# Mutating a minibinder against a recombinase catalytic domain

A phenylalanine on the target's C-terminal helix, the second of an adjacent pair, sat in the model between the first and fourth helices of an 89-residue minibinder. The target was a resolvase/invertase-type recombinase catalytic domain-containing protein from Erysipelotrichaceae, possibly just one domain of it. All structures were computed, so every effect on binding is a prediction, not a measurement.

Target: MDSKLNIWIHCRVTNESERILLEYQKNKVLEFLDDMNVRIIGVSQEVNAGRDPHTRALDTIKIHAQRGDLDVVIVTDKTRLLVSEERFQEFKLICEMYNVQIIDLQEGERFFQDFVLRICS

Starting binder: MEELKEALQQIMAYMRELKRLERAGRRGRRYREIERQLYEAARRFLELIEEGEYSDDLRERGYSRRQAEIALQFGLPSYFRNYKREKRQ

Structure prediction before any mutation:
């Protein structure tokens, strides 16, 4: 393997009282990434309800995806990006258009299994 | 492309065996041997992608070479992490 994967870490909590959990989410992702050949190009931390797909952080992620700067957006779970399944799938589709994969720490092995099915079918 | 499919099938077989041993509470020598074999199979898969002309075939199925690498590295992190720690010692 000759190049690092470019990673964006995204964290979100709903309420200001939960703000300390932003660092917890970031650290869980960093622990997961330990020993991996990655380059962290950005970290975003938001306090909002997770209903707006056009926050500064999400727009910044889309800009990096469009520039080709980004390989992976990683979150502790997909609701850190958007709480609506429909909004999440729309955001995911945009990222995938630019070859950016969203990784949810709770779905890691399933992501590989889906990849195997697509390749072996 | 058959080599690529065979490599992935072998990775899946090792993953299934590791899960079986985990459910049985057996994390001894057999478990560590399968972890090692999984790591080597994953390395072989990545070498096939880098050295072979599979990028067009992957693209036809909706994947770049980069995405294939992502799927492997992010889908198997616990198994790779354990093996890497043992290798460093």
């Amino acid at each position: 393997m000759d190049s690092k994967l470019n990673i964006w870490i995204h964290c979100r909590v709903t309420n200001e009282s939960e703000r300390i959990l932003l660092e917890y989410q970031k650290n869980k992702v960093l622990e997961f990434l330990d020993d991996m050949n990655v380059r962290i190009i950005g970290v975003s931390q938001e306090v909002n309800a997770g209903r707006d797909p056009h926050t500064r952080a999400l727009d910044t992620i889309k800009i990096h995806a469009q520039r080709g700067d980004l390989d992976v957006v990683i979150v502790t779970d997909k609701t850190r990006l958007l709480v609506s399944e429909e909004r999440f799938q729309e955001f995911k589709l945009i990222c995938e258009m630019y070859n950016v994969q969203i990784i949810d720490l709770q779905e890691g092995e399933r992501f590989f299994q889906d990849f195997v099915l697509r390749i072996c079918s | 492309m058959e080599e690529l499919k065979e490599a992935l099938q072998q990775i899946m077989a090792y993953m299934r065996e590791l899960k079986r041993l985990e459910r049985a509470g057996r994390r001894g020598r057999r478990y560590r041997e399968i972890e090692r074999q999984l790591y080597e199979a994953a390395r072989r898969f990545l070498e096939l992608i880098e050295e072979g002309e599979y990028s067009d075939d992957l693209r036809e199925r909706g994947y770049s070479r980069r995405q294939a690498e992502i799927a492997l590295q992010f889908g198997l992190p616990s198994y790779f992490r354990n093996y890497k720690r043992e290798k460093r010692q």

A script mutated the binder, always working from the best design so far, the incumbent, against which each mutant was judged.

## p.Lys19Arg, p.Glu69Asp and p.Phe74Asp

Binder Lys19 formed a salt bridge with target Glu109, Glu69 grazed Ser3 and Leu5, and Phe74 filled a hydrophobic pocket including Ile7, Phe32, Leu33 and Ile103. The mutant's predicted hold was looser. No reliable pose emerged. Burying a carboxylate in that pocket was the likeliest problem, though it was not tested alone.

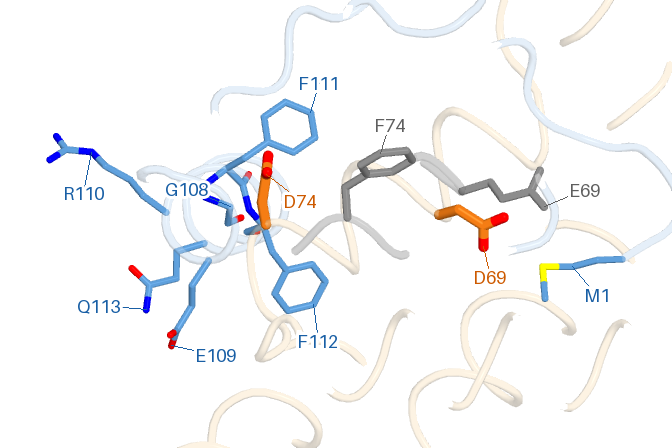
p.Phe74Asp and p.Glu69Asp laid onto the earlier pose, with target Met1 and Gly108 to Gln113 (old side chains gray, new orange, target blue). Only one of the repeated predictions is pictured each time, with dashes for its possible hydrogen bonds; the text counts only contacts that most of the models share.

## p.Leu8Met, p.Ile11Met and p.Ala71Ile

These binder residues lined the target's C-terminal helix: Leu8 from Phe112 to Cys120, Ile11 at Phe112, and Ala71 at Phe111 and Phe115. Predicted recognition was poorer. The mutant found no convincing placement; together, the longer side chains may have crowded the helix.

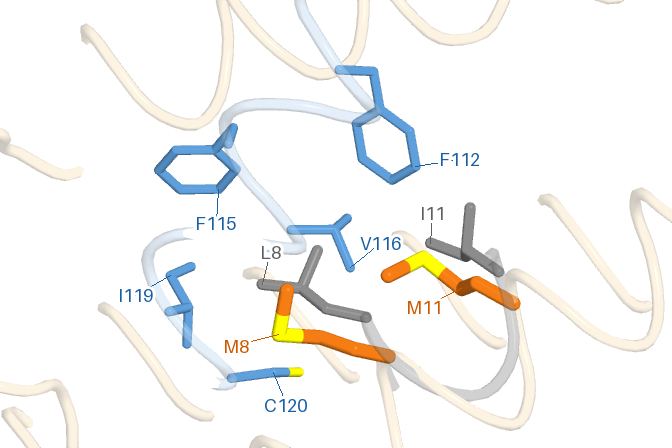
p.Leu8Met and p.Ile11Met with target Phe112, Phe115, Val116, Ile119 and Cys120.

## p.Ile11Val, p.Leu46Phe and p.Phe74Tyr

Binder Ile11 touched target Phe112, Leu46 had no consistent partner, and Phe74 occupied its pocket. The combination seemed to hurt predicted binding. The pose was again uncertain. A hydroxyl might suit the nonpolar pocket poorly, but the other mutations could have contributed.

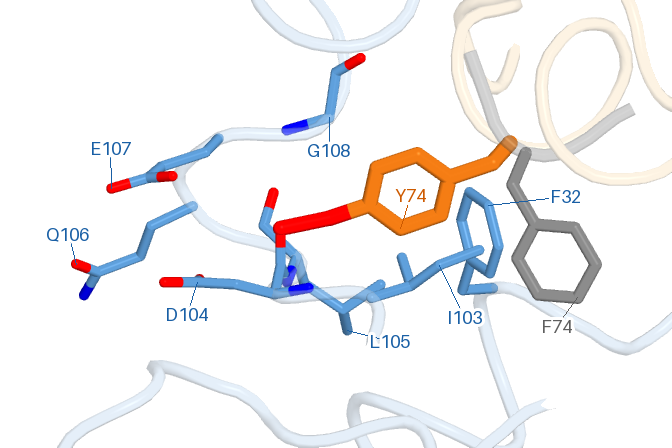
p.Phe74Tyr with target Phe32 and Ile103 to Gly108.

## p.Pro77Ala

Binder Pro77, within helix 4, rested on target Phe32. In the model, alanine left the binder far better at binding, and this mutant became the incumbent. Ala77 kept that contact, while binder Ser78 reached Phe32 and hydrogen-bonded to the Glu109 backbone, although some packing elsewhere was lost. Proline lacks the amide hydrogen a helix needs, so alanine probably let this segment settle better.

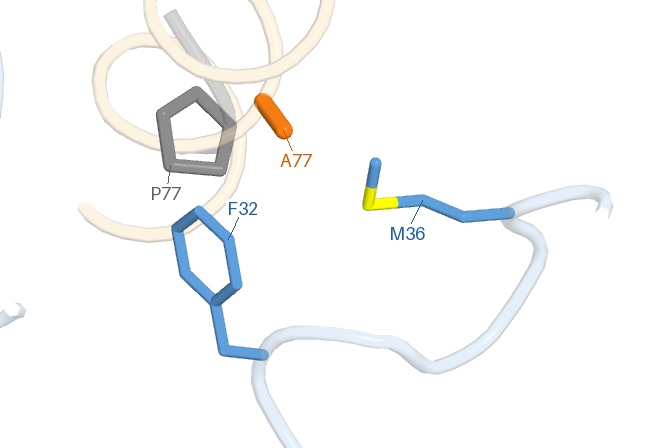
p.Pro77Ala with target Phe32 and Met36.

## p.Met15Phe

Binder Met15 now only brushed target Glu109 and Phe112. With phenylalanine, the predicted hold was much tighter, and the mutation was carried forward. The ring packed against Glu109, Phe112 and Gln113, and binder Leu4 gained Ile119. A broad, rigid side chain presumably covered surface that flexible methionine had left open.

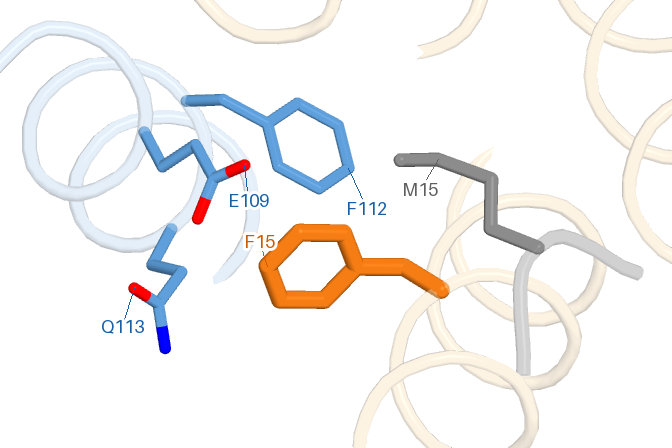
p.Met15Phe with target Glu109, Phe112 and Gln113.

## p.Gln73Met

Binder Gln73 lay just within reach of target Leu5 and Met36. Predicted recognition was much poorer. Met73 merely grazed Met36, and binder Leu4 and Tyr63 lost Ile119, though Leu58 gained it. The local contacts did not explain so large a drop.

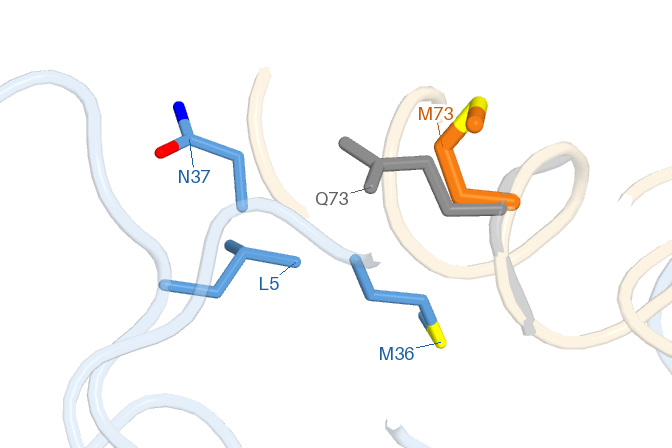
p.Gln73Met with target Leu5, Met36 and Asn37.

## p.Arg65His

Binder Arg65 made no persistent target contact. The mutation seemed to hurt predicted binding badly. His65 made none either, yet binder Leu4, Met12 and Leu72 each lost packing on the target's C-terminal helix. The effect was presumably indirect, perhaps through histidine's weaker helix propensity.

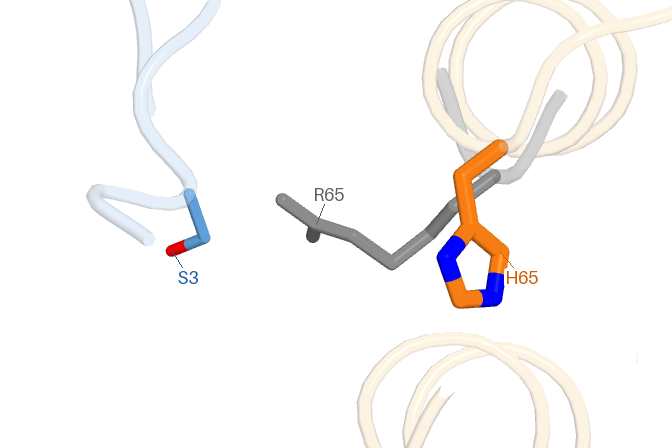
p.Arg65His with target Ser3.

## p.Lys19Asn, p.Arg66Tyr and p.Leu76Ile

Binder Lys19 paired with target Glu109, Arg66 paired with Asp71 and hydrogen-bonded to the Lys4 backbone, and Leu76 touched Phe112. The modelled mutant was far worse at binding. Asn19 and Ile76 had no regular partners, and Tyr66 lay against Asn99 instead. Losing both salt bridges plausibly mattered, but so might the lost packing.

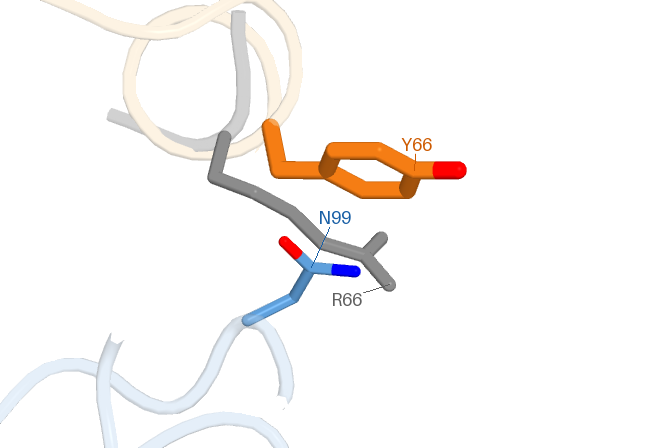
p.Arg66Tyr with target Asn99, the old binder laid onto the new pose.

## p.Phe15Val, p.Tyr63Gln and p.Ala71Ser

Binder Phe15 covered target Glu109, Phe112 and Gln113; Tyr63 lay on Phe115, Arg118 and Ile119; Ala71 met Phe111 and Phe115. The predicted hold loosened. Val15 fell out of contact, Gln63 lost Ile119, and Ser71 kept alanine's partners. Removing the aromatic rings probably cost coverage, though neither loss was isolated.

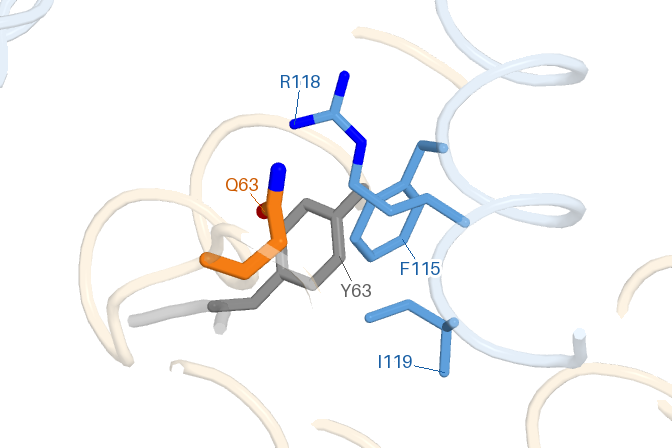
p.Tyr63Gln with target Phe115, Arg118 and Ile119.

## p.Leu72Pro

Binder Leu72 packed against target Phe112 and Phe115. Predicted recognition was far poorer. No trustworthy pose remained, probably because proline both disrupted helix 4 and removed a hydrophobic contact.

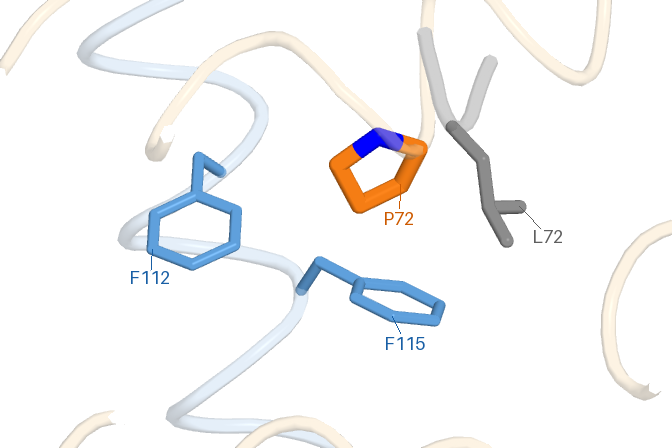
p.Leu72Pro with target Phe112 and Phe115.

## p.Leu4Arg

Binder Leu4 leaned on target Ile119. Arginine seemed to damage predicted binding severely. The mutant could not be placed with confidence; a charged group was likely a poor substitute at this nonpolar contact.

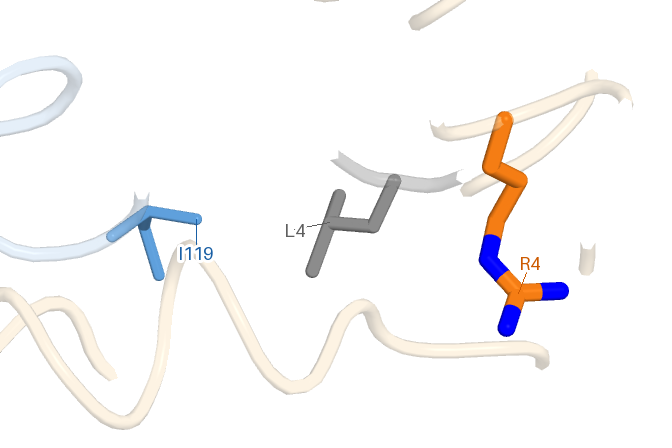
p.Leu4Arg laid onto the earlier pose, with target Ile119.

## p.Phe74Leu

Binder Phe74 reached target Leu5, Ile7, Phe32, Leu33, Met36, Val72, Ile74 and Ile103. In the model, leucine left the binder worse at binding. It retained only Phe32, Met36 and Val72. Together with the aspartate and tyrosine mutants, this suggested a pocket needing both bulk and a wholly nonpolar occupant.

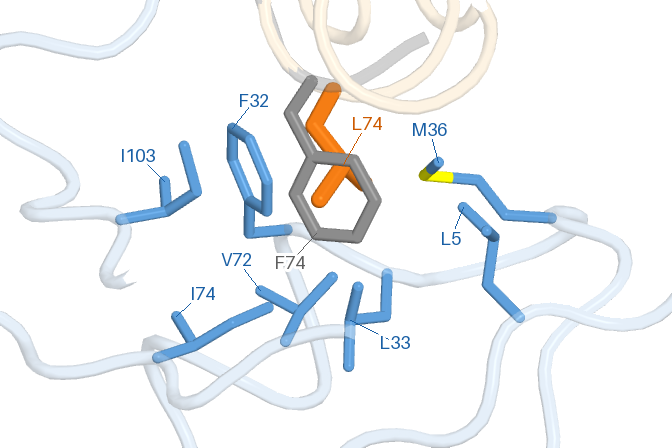
p.Phe74Leu with target Leu5, Phe32, Leu33, Met36, Val72, Ile74 and Ile103.

## p.Arg66His, p.Gln73Arg and p.Leu76Asp

Binder Arg66 bridged to target Asp71, Gln73 skimmed Leu5 and Met36, and Leu76 touched Phe112. The predicted hold was far looser. Without a dependable pose, I could only suspect the loss of the bridge and the new charges beside hydrophobic residues.

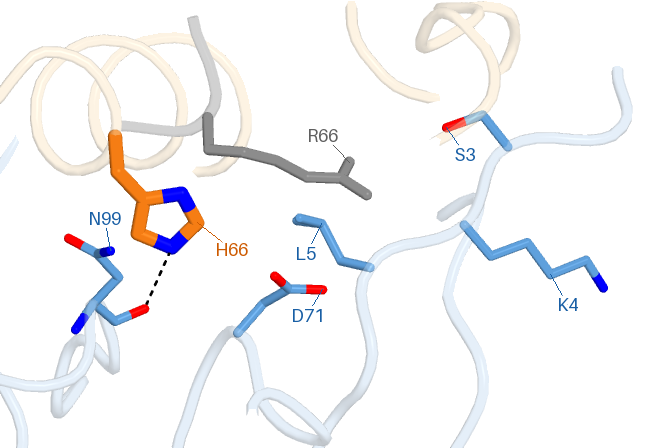
p.Arg66His with target Ser3, Lys4, Leu5, Asp71 and Asn99.

## p.Phe15Tyr, p.Leu72Val and p.Lys84Arg

Binder Phe15 and Leu72 both packed on target Phe112, while Lys84 hydrogen-bonded to the Asp35 backbone. Predicted recognition was much poorer. Tyr15 hydrogen-bonded to Glu109 and Gln113, and Arg84 formed a salt bridge with Asp35, but Val72 hardly reached Phe112 and lost Phe115. The new polar bonds apparently could not offset thinner packing, though no single mutation could be blamed.

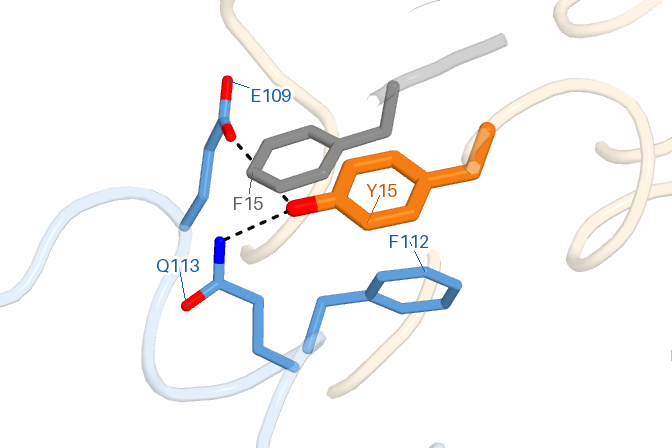
p.Phe15Tyr with target Glu109, Phe112 and Gln113.

## p.Ala71Val

Binder Ala71 sat against target Phe111 and Phe115. Valine seemed to make little difference to predicted binding, and the incumbent stayed. It kept the same partners, while binder Lys84 lost its bond to Asp35. There appeared to be room for a little more bulk, but no reward.

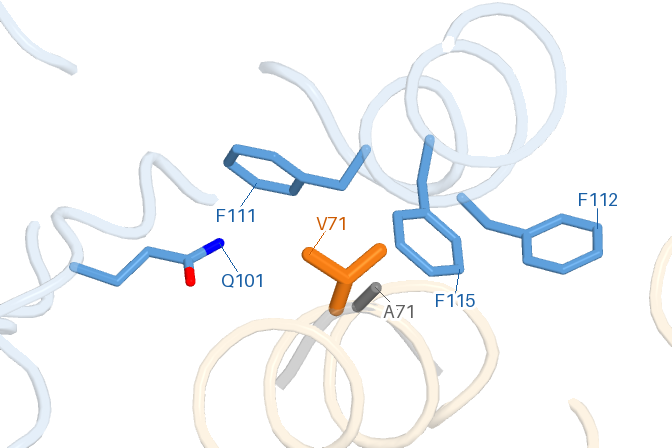
p.Ala71Val with target Gln101, Phe111, Phe112 and Phe115.

## p.Glu69Gln, p.Gln73Met and p.Lys84Arg

Binder Glu69 grazed target Leu5, Gln73 grazed Leu5 and Met36, and Lys84 bonded to the Asp35 backbone. The modelled mutant was better at binding and became the incumbent. Gln69 packed on Met1 and Leu5 and hydrogen-bonded to the Ser3 backbone, Met73 settled on Leu5 and Met36, and Arg84 lay against Asp35. Removing a charge may have let the target's N-terminus approach. Since p.Gln73Met had fared badly alone, the credit belonged to the combination.

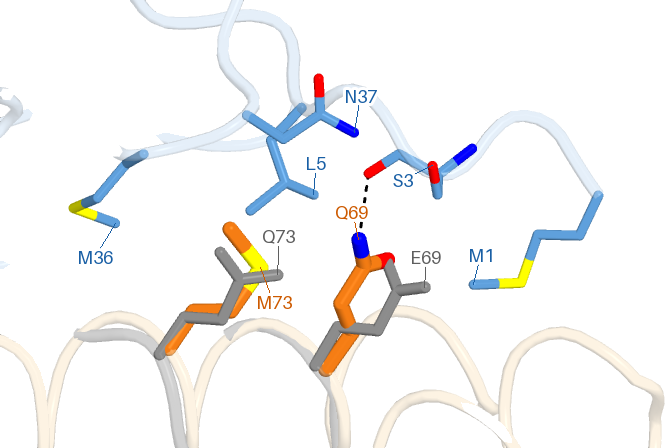
p.Gln73Met and p.Glu69Gln with target Met1, Ser3, Leu5, Met36 and Asn37.

## The resulting design

That mutant was the best overall, carrying p.Met15Phe, p.Glu69Gln, p.Gln73Met, p.Pro77Ala and p.Lys84Arg. Its interface was confidently modelled, and its predicted binding far exceeded the starting design's.

Final binder: MEELKEALQQIMAYFRELKRLERAGRRGRRYREIERQLYEAARRFLELIEEGEYSDDLRERGYSRRQAQIALMFGLASYFRNYRREKRQ

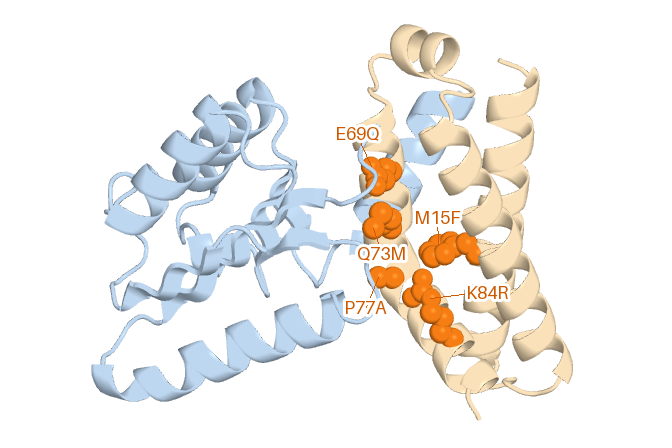
The final complex, target pale blue and binder pale orange, with side chains that differ from the start as orange spheres.

## What this target wanted

The predictions favored nonpolar packing on two surfaces. The target pocket around Phe32 and Ile103 preferred phenylalanine at binder position 74. The target's C-terminal helix, from Phe111 to Ile119, was best covered by binder Phe15, Tyr63 and leucines at 4, 8, 72 and 76, with alanine or valine at 71.

At the edges, the favored designs kept binder Lys19 and Arg66 opposite target Glu109 and Asp71, although neither bridge was tested alone. They also kept Arg65, for reasons its contacts left unclear. Met73 was favored only in company with Gln69 and Arg84.

The models argued against proline at binder position 72 or 77, charges facing hydrophobic patches, smaller side chains at 15, 72 or 74, and trading close packing for extra hydrogen bonds.